The target is a carboxypeptidase regulatory-like domain-containing protein from Pirellulaceae.

Target sequence: MLPRIWLILLVASSAISLGCTQENSEPTRVDVSGEVMIDGKPLPKGFIYFKTIAEGVIDSTEIVDGKYAGQVEPGSRRVEIVAYRPVSGGTPGMDASEENYIPTKYNLESELTADVLTTGPNTFQFEVTSK

Starting nanobody sequence: EVQLVESGGGLVQPGGSLTLSCAASGSTFILYTMAWYRQAPGKKRELVAGIGPYGGTSYMDSVKGRFTISRDNAKNSVYLQMNSLRAEDTAVYYCAALYNSDYVNTDDYDYWGQGTLVTVSS

Computed backbone of the complex, before any changes:
């Protein structure tokens, strides 16, 4: 009778530790790019916003000669487009401000969206009108 | 609807500094234009500074260069940094909010806090 009790030290306890932390809680940002036209022409200068309103998340980048490129969080994003010009006059006793000349249906009341993918490509075109 | 709560008021000597804070309730804070008003005894309430949803700011002339408005959209908060304080800055300061507007220089703010007292006295 062999006294060899296998030290079947099960062993599995040297579990090769895999990080259970595959997912980072920090938001990932991915590249987006595209064009913005106003009345059929490139928007000379403005800003494009990508928002997740319920989370309070805002990403933005400048539009120059109708083109933009930036990094934003992925997901279903509300898109808002603004462009400013100087205001003549102003409120007495306050400094002058700029006015947004893009209609509210493209910003404050926007229904524009972008589905930003984690792996891309993320290219979105927008056409706005001045009326 | 939003509820606004101011804090940070107090007694300070001329030339001193204070930071006012306003905490806003609700999940749509990023859509609001925010402002600070003040009212001294016997005077009408006046717009001190405002900040729009796209970061545009405006200041009353007498505070420009001394006061800075800012917002933290992650904390649903707006701030007024007040430096080089003068006796004339003594007032109750109110946080105000206007939904869905890009116009800072307006009289049409809909929501108001209870106010925080700032006293500048030697």
């Amino acid at each position: 009778m062999l006294p060899r009790i296998w030290l079947i030290l099960l062993v599995a306890s040297s579990a090769i530790s895999l990080g259970c932390t595959q997912e980072n809680s920090e938001p990932t940002r991915v590249d987006v790019s595209g064009e913005v036209m106003i009345d059929g022409k490139p928007l000379p200068k403005g800003f494009i916003y990508f928002k997740t309103i319920a989370e309070g998340v805002i990403d933005s980048t400048e539009i120059v000669d109708g083109k933009y490129a930036g990094q934003v969080e992925p997901g279903s994003r509300r898109v808002e487009i603004v462009a400013y010009r100087p205001v003549s006059g102003g409120t007495p006793g306050m400094d002058a401000s700029e006015e947004n000349y893009i209609p509210t249906k493209y910003n404050l009341e926007s229904e524009l969206t972008a589905d930003v993918l984690t792996t891309g490509p993320n290219t979105f075109q927008f056409e706005v009108t001045s009326k | 609807e939003v509820q606004l709560v101011e804090s940070g008021g107090g007694l300070v000597q001329p030339g001193g500094s204070l930071t006012l804070s306003c905490a806003a309730s609700g999940s749509t804070f990023i859509l609001y234009t925010m402002a600070w008003y003040r009212q001294a005894p016997g005077k009408k309430r006046e717009l001190v500074a405002g900040i729009g949803p796209y970061g545009g700011t405006s200041y009353m002339d007498s505070v420009k260069g001394r006061f800075t408005i800012s917002r933290d959209n992650a904390k649903n908060s707006v701030y007024l940094q007040m430096n080089s304080l003068r006796a004339e800055d003594t007032a109750v300061y109110y946080c105000a909010a206007l939904y869905n507007s890009d116009y800072v220089n307006t009289d049409d703010y809909d929501y108001w806090g209870q106010g925080t007292l700032v006293t500048v006295s030697s």

All structures and binding effects described here are computed, not measured.

## Mutant 1

The first mutation is N to Y at position 100, in the binder's CDR3, where asparagine rests against target L108. It is predicted to impair binding. Tyrosine reaches target E109 as well, but the nanobody shifts and CDR1 loses contacts, perhaps to accommodate the ring.

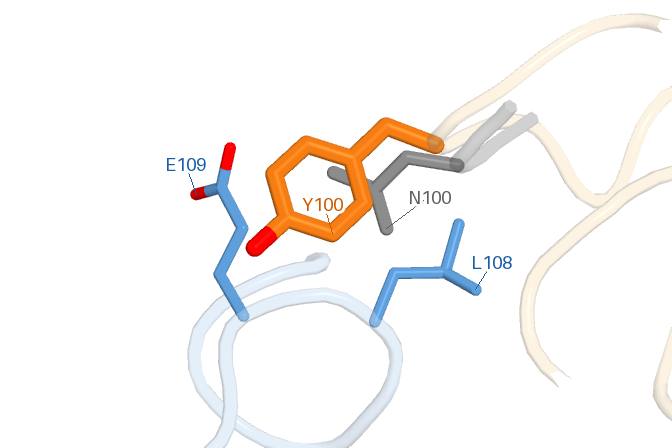
N (gray) to Y (orange) at position 100, with target L108 and E109 in blue. In every panel, a dashed line is a polar contact in that particular model; some don't hold up in repeat predictions, and the text doesn't count them.

## Mutant 2

N to L at position 100 replaces the same asparagine beside target L108. This is computed to be favorable, and the mutant becomes the template for further mutations. Leucine meets target E109, and a shift brings binder L31 and P53 against target L108, which may explain the gain.

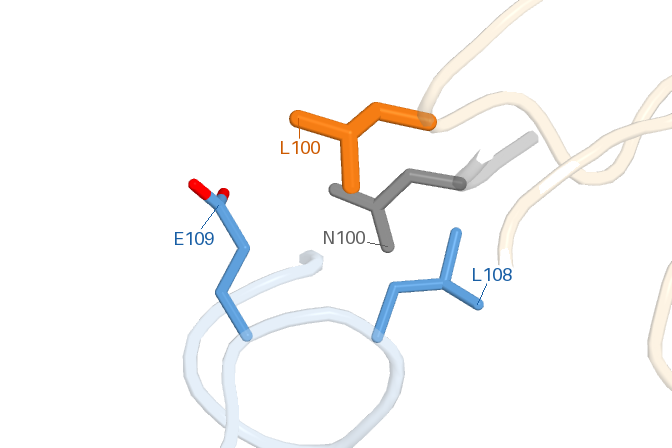
N to L at position 100, with target L108 and E109.

## Mutant 3

In CDR2, P to Y at position 53 replaces a proline touching target L108. Predicted binding is essentially unchanged, so the template stays. Tyrosine adds a hydrogen bond to target E80, but the binder shifts, and losses elsewhere may offset it.

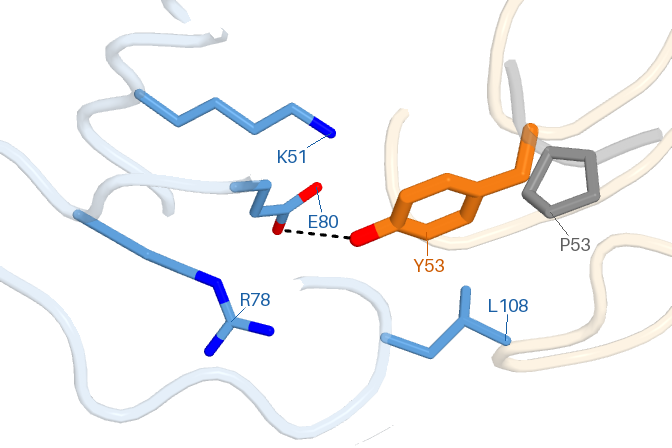
P to Y at position 53, near target K51, R78, E80 and L108.

## Mutant 4

Y to T at position 54 removes a CDR2 tyrosine that contacts target Y49, V82, N107 and L108 and hydrogen-bonds to E80. The mutation is predicted to diminish binding sharply. No reliable complex emerges; threonine is probably too small to cover this largely hydrophobic patch.

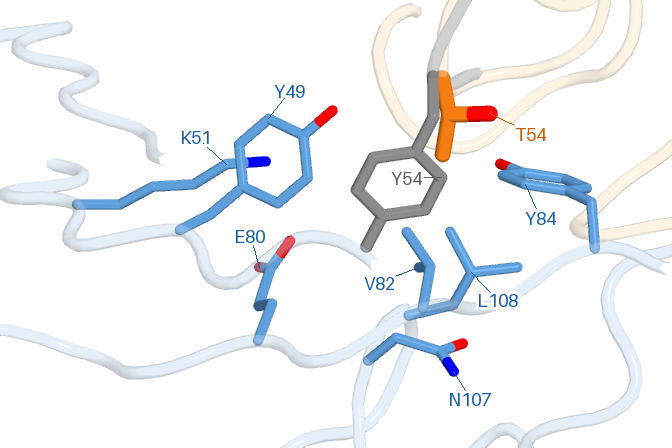
Y to T at position 54, overlaid on the template's pose, near target Y49, E80, V82 and L108.

## Mutant 5

G to R at position 56 alters a CDR2 residue with no stable target contact. It is predicted to boost binding and is carried forward. Arginine lies against target Y84 and forms a salt bridge with E98, suggesting that both its length and charge help.

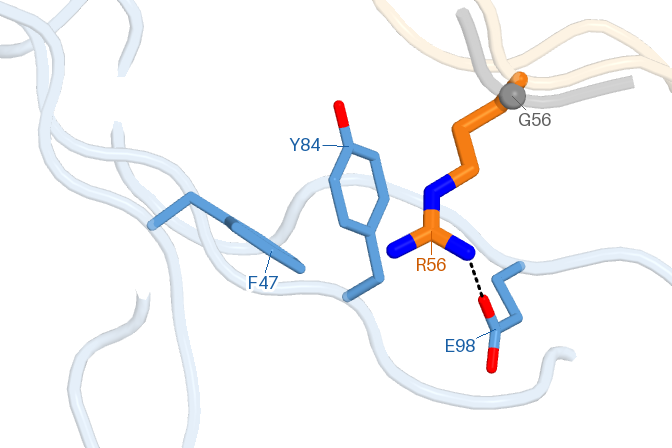
G to R at position 56, with target F47, Y84 and E98.

## Mutant 6

Two CDR3 mutations are combined: D to F at position 102 and N to K at position 105. The aspartate hydrogen-bonds to target Y84 and N100, while the asparagine contacts target M94, D95 and S97. The pair is computed to be strongly unfavorable. The binder cannot be placed with confidence; lost hydrogen bonds at either site could contribute.

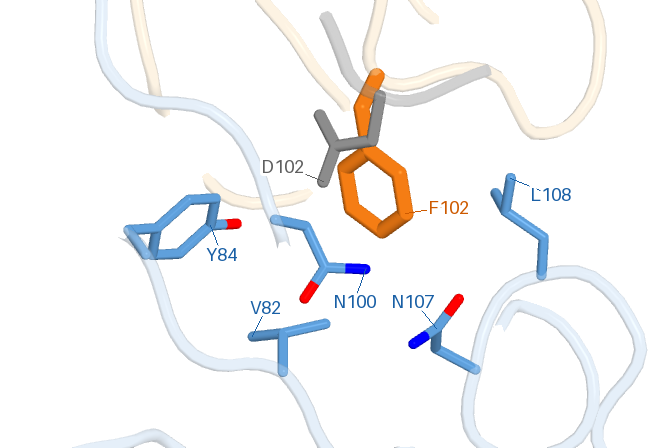
D to F at position 102, near target V82, Y84 and N100.

## Mutant 7

S to K at position 58 replaces a CDR2 serine hydrogen-bonded to target D95. The change is predicted to impair binding. Lysine touches target D95 and S97 without forming a salt bridge, so the lost bond apparently goes uncompensated.

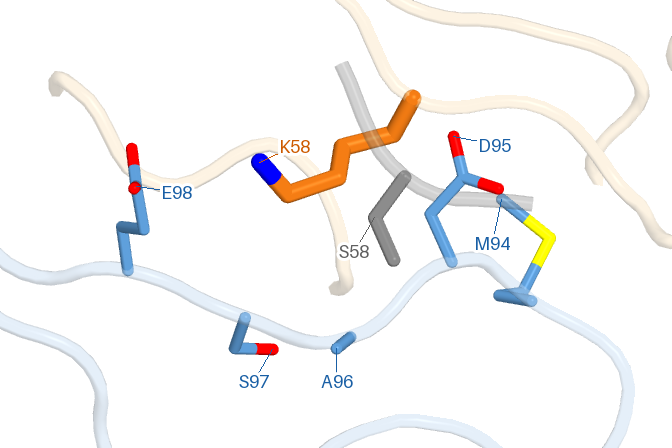
S to K at position 58, beside target M94 through E98.

## Mutant 8

P to T at position 53 exchanges the proline lying against target L108. It is computed to be unfavorable. Threonine only grazes target K51 and L108, and binder L31 also leaves that leucine, pointing to looser packing.

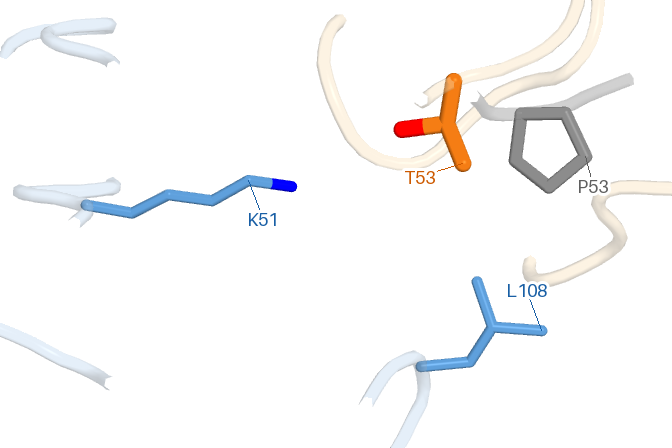
P to T at position 53, with target K51 and L108.

## Mutant 9

D to K at position 102 reverses the charge of the residue bonded to target Y84 and N100. This is predicted to diminish binding greatly. No dependable pose is found, plausibly because lysine's side chain cannot accept hydrogen bonds as a carboxylate does.

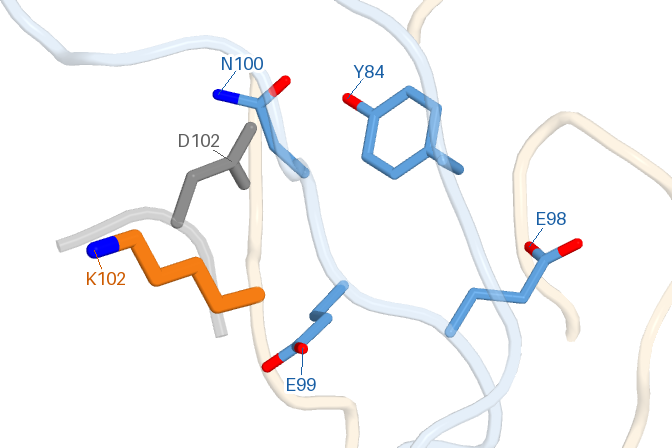
D to K at position 102, near target Y84, E98, E99 and N100.

## Mutant 10

Y to N at position 103 removes a CDR3 ring resting on target V87, E98 and E99. The computed effect is neutral, and the template is kept. Asparagine makes no lasting contact, so the ring may be dispensable, or new bonds between binder N105 and target T91 may compensate.

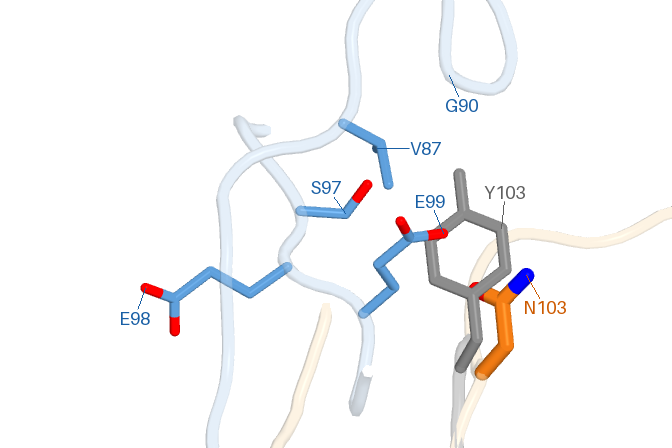
Y to N at position 103, near target V87, E98 and E99.

## Mutant 11

S to M at position 58 accompanies N to H at position 105. Both original residues hydrogen-bond to target D95, and the asparagine also contacts target M94 and S97. Together they are predicted to impair binding. Both replacements touch target M94 but form no hydrogen bonds, a likely cost that cannot be assigned to either alone.

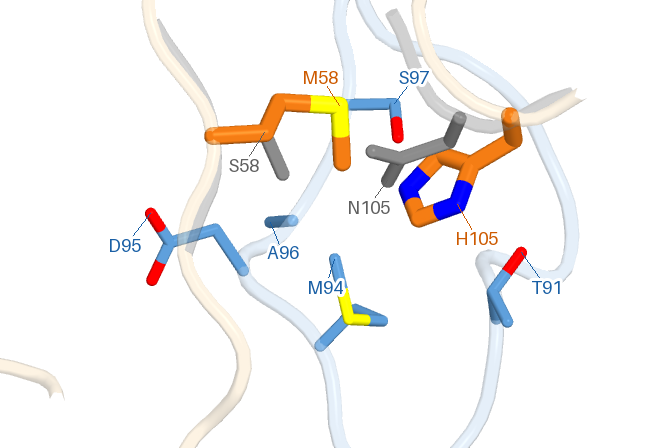
S to M at position 58 and N to H at position 105, with the old binder overlaid on the new pose, near target T91, M94, D95 and S97.

## Mutant 12

P to N at position 53 substitutes an amide for the proline against target L108. It is computed to be highly unfavorable. Asparagine keeps that contact, while binder D102 loses its hydrogen bonds to target N100. This may contribute, though the contacts do not fully explain so large a penalty.

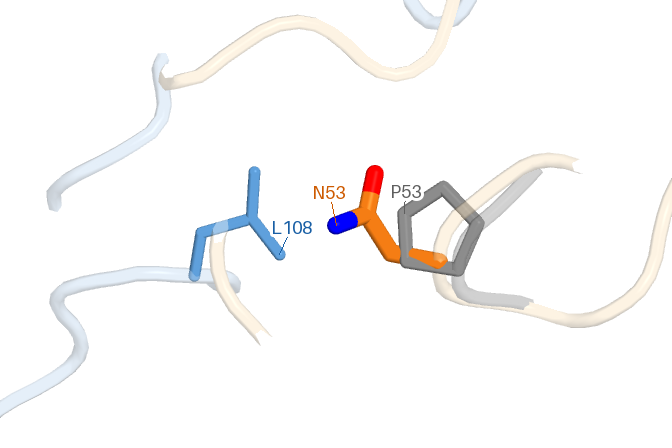
P to N at position 53, beside target L108.

## Mutant 13

L to Y at position 100 enlarges the residue touching target E109. The mutation is predicted to diminish binding. Tyrosine retains the contact, but binder D102 and Y103 each lose an interaction, again suggesting that the ring is awkward to accommodate.

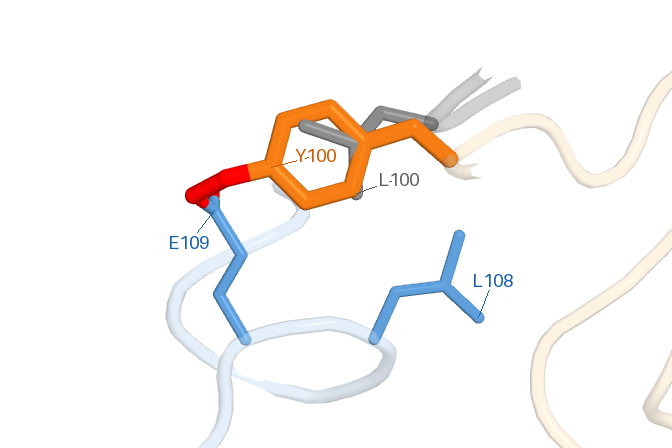
L to Y at position 100, with target L108 and E109.

## Mutant 14

I to S at position 30, in CDR1, is paired with Y to L at position 103. The isoleucine only brushes target L108, whereas the tyrosine contacts target V87, E98 and E99. The combination is predicted to improve binding and becomes the template. Serine has no stable partner, leucine touches target E99, and binder N105 gains hydrogen bonds to target T91. CDR3 may sit better, but neither mutation can be credited separately.

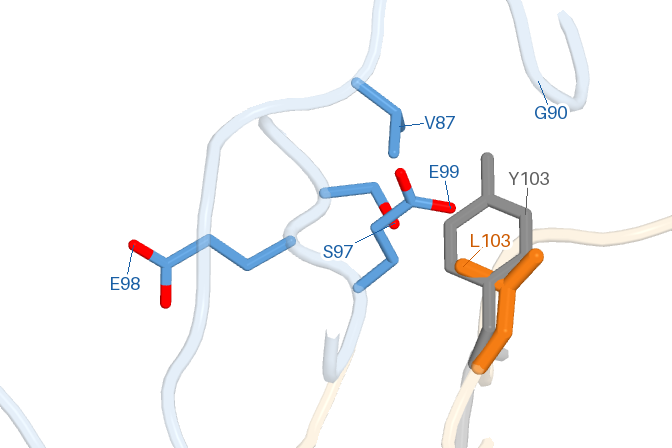
Y to L at position 103, near target V87, E98 and E99.

## Mutant 15

N to T at position 105 replaces an asparagine that now contacts target G90, M94 and S97 and hydrogen-bonds to T91. Predicted binding hardly changes, and the template stands. Threonine holds none of these contacts, implying that they add little net stability.

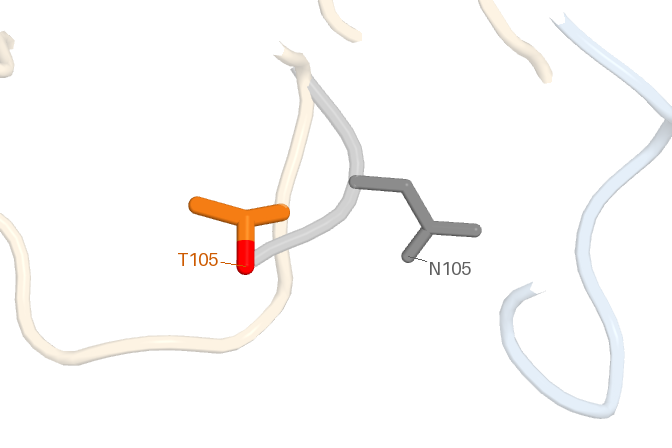
N to T at position 105, with the old binder overlaid on the new pose.

## Mutant 16

Y to F at position 54 deletes the hydroxyl bonded to target E80. This is computed to be unfavorable. Phenylalanine keeps the same packing partners, so the missing hydrogen bond is the probable cause.

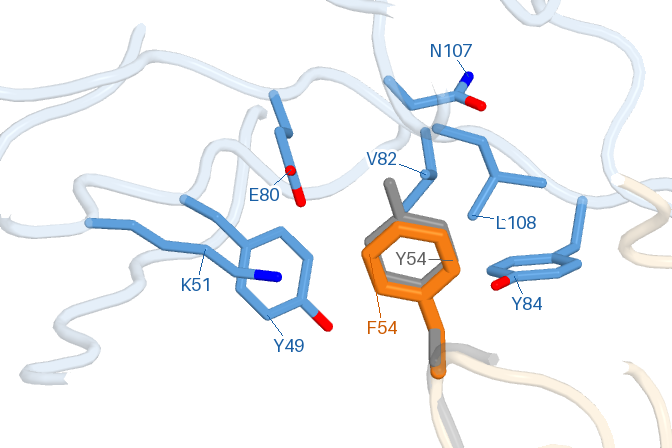
Y to F at position 54, near target Y49, E80, V82 and L108.

## Mutant 17

D to E at position 102 lengthens the acid bonded to target Y84 and N100. It is predicted to impair binding. Glutamate preserves those bonds, but binder L31, L103 and N105 lose contacts, as though the extra length displaces them.

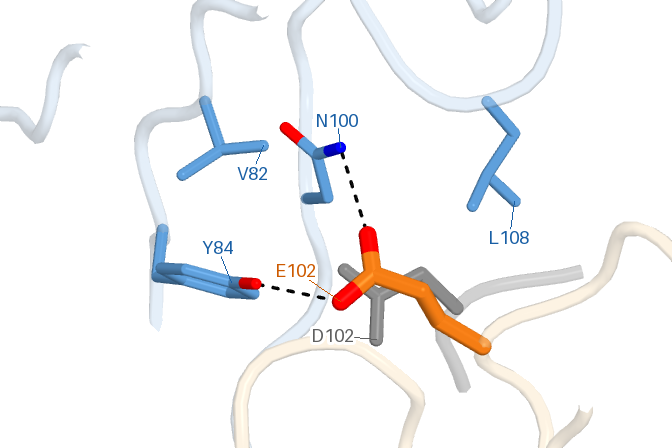
D to E at position 102, near target V82, Y84, N100 and L108.

## Mutant 18

D to I at position 102 comes with T to L at position 106. The aspartate bonds to target Y84 and N100, and the threonine skims target T91. The pair is predicted to diminish binding severely. Isoleucine merely touches target N100, while leucine remains peripheral. The lost carboxylate is the likelier cause, although the mutations are not separated.

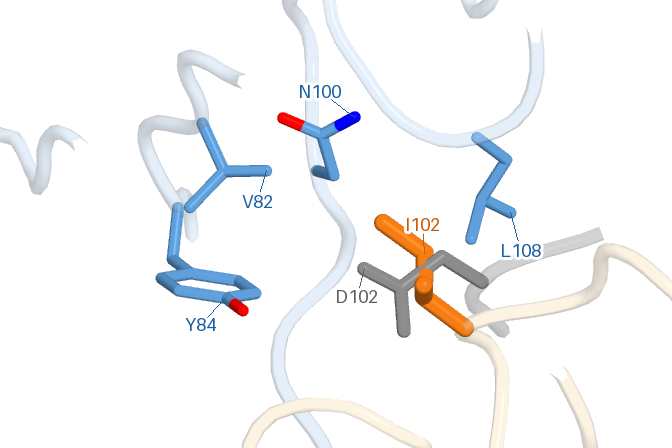
D to I at position 102, near target V82, Y84, N100 and L108.

## What the predictions favor

The best design is mutant 14, which carries I to S at position 30, G to R at position 56, N to L at position 100 and Y to L at position 103. Together these are predicted to improve binding greatly over the start.

Final sequence: EVQLVESGGGLVQPGGSLTLSCAASGSTFSLYTMAWYRQAPGKKRELVAGIGPYGRTSYMDSVKGRFTISRDNAKNSVYLQMNSLRAEDTAVYYCAALYLSDLVNTDDYDYWGQGTLVTVSS

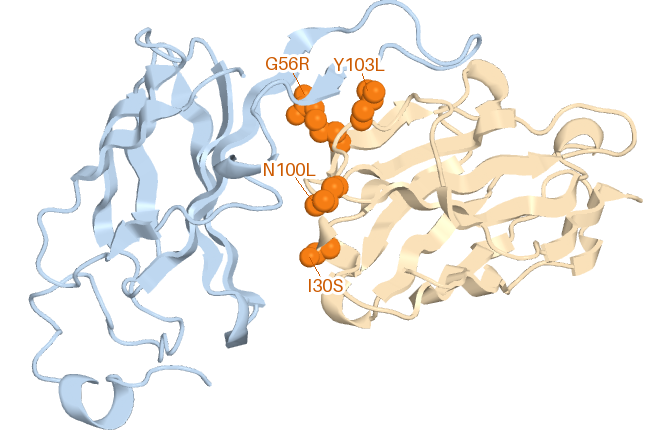
The final complex, with the target pale blue, the binder pale orange and side chains that differ from the start as orange spheres.

The predictions favor two anchors on the binder. Y54 lays a ring across target Y49, V82 and L108 and offers a hydroxyl to target E80, while D102 presents a short carboxylate to target Y84 and N100. Around them, the preferred residues are a long cation at 56 for target E98, a small hydrogen-bonding serine at 58 for target D95, and leucine at 100. Binder L47, Y59, D61 and K64 hold the target's G93 to D95 loop, but are never varied.

Position 53 accepts proline or tyrosine, and positions 103 and 105 allow some latitude, with L103 favored in combination with S30. The predictions argue against small polar residues at 53, losing the ring or hydroxyl at 54, lysine at 58, tyrosine at 100, and every tested replacement of D102.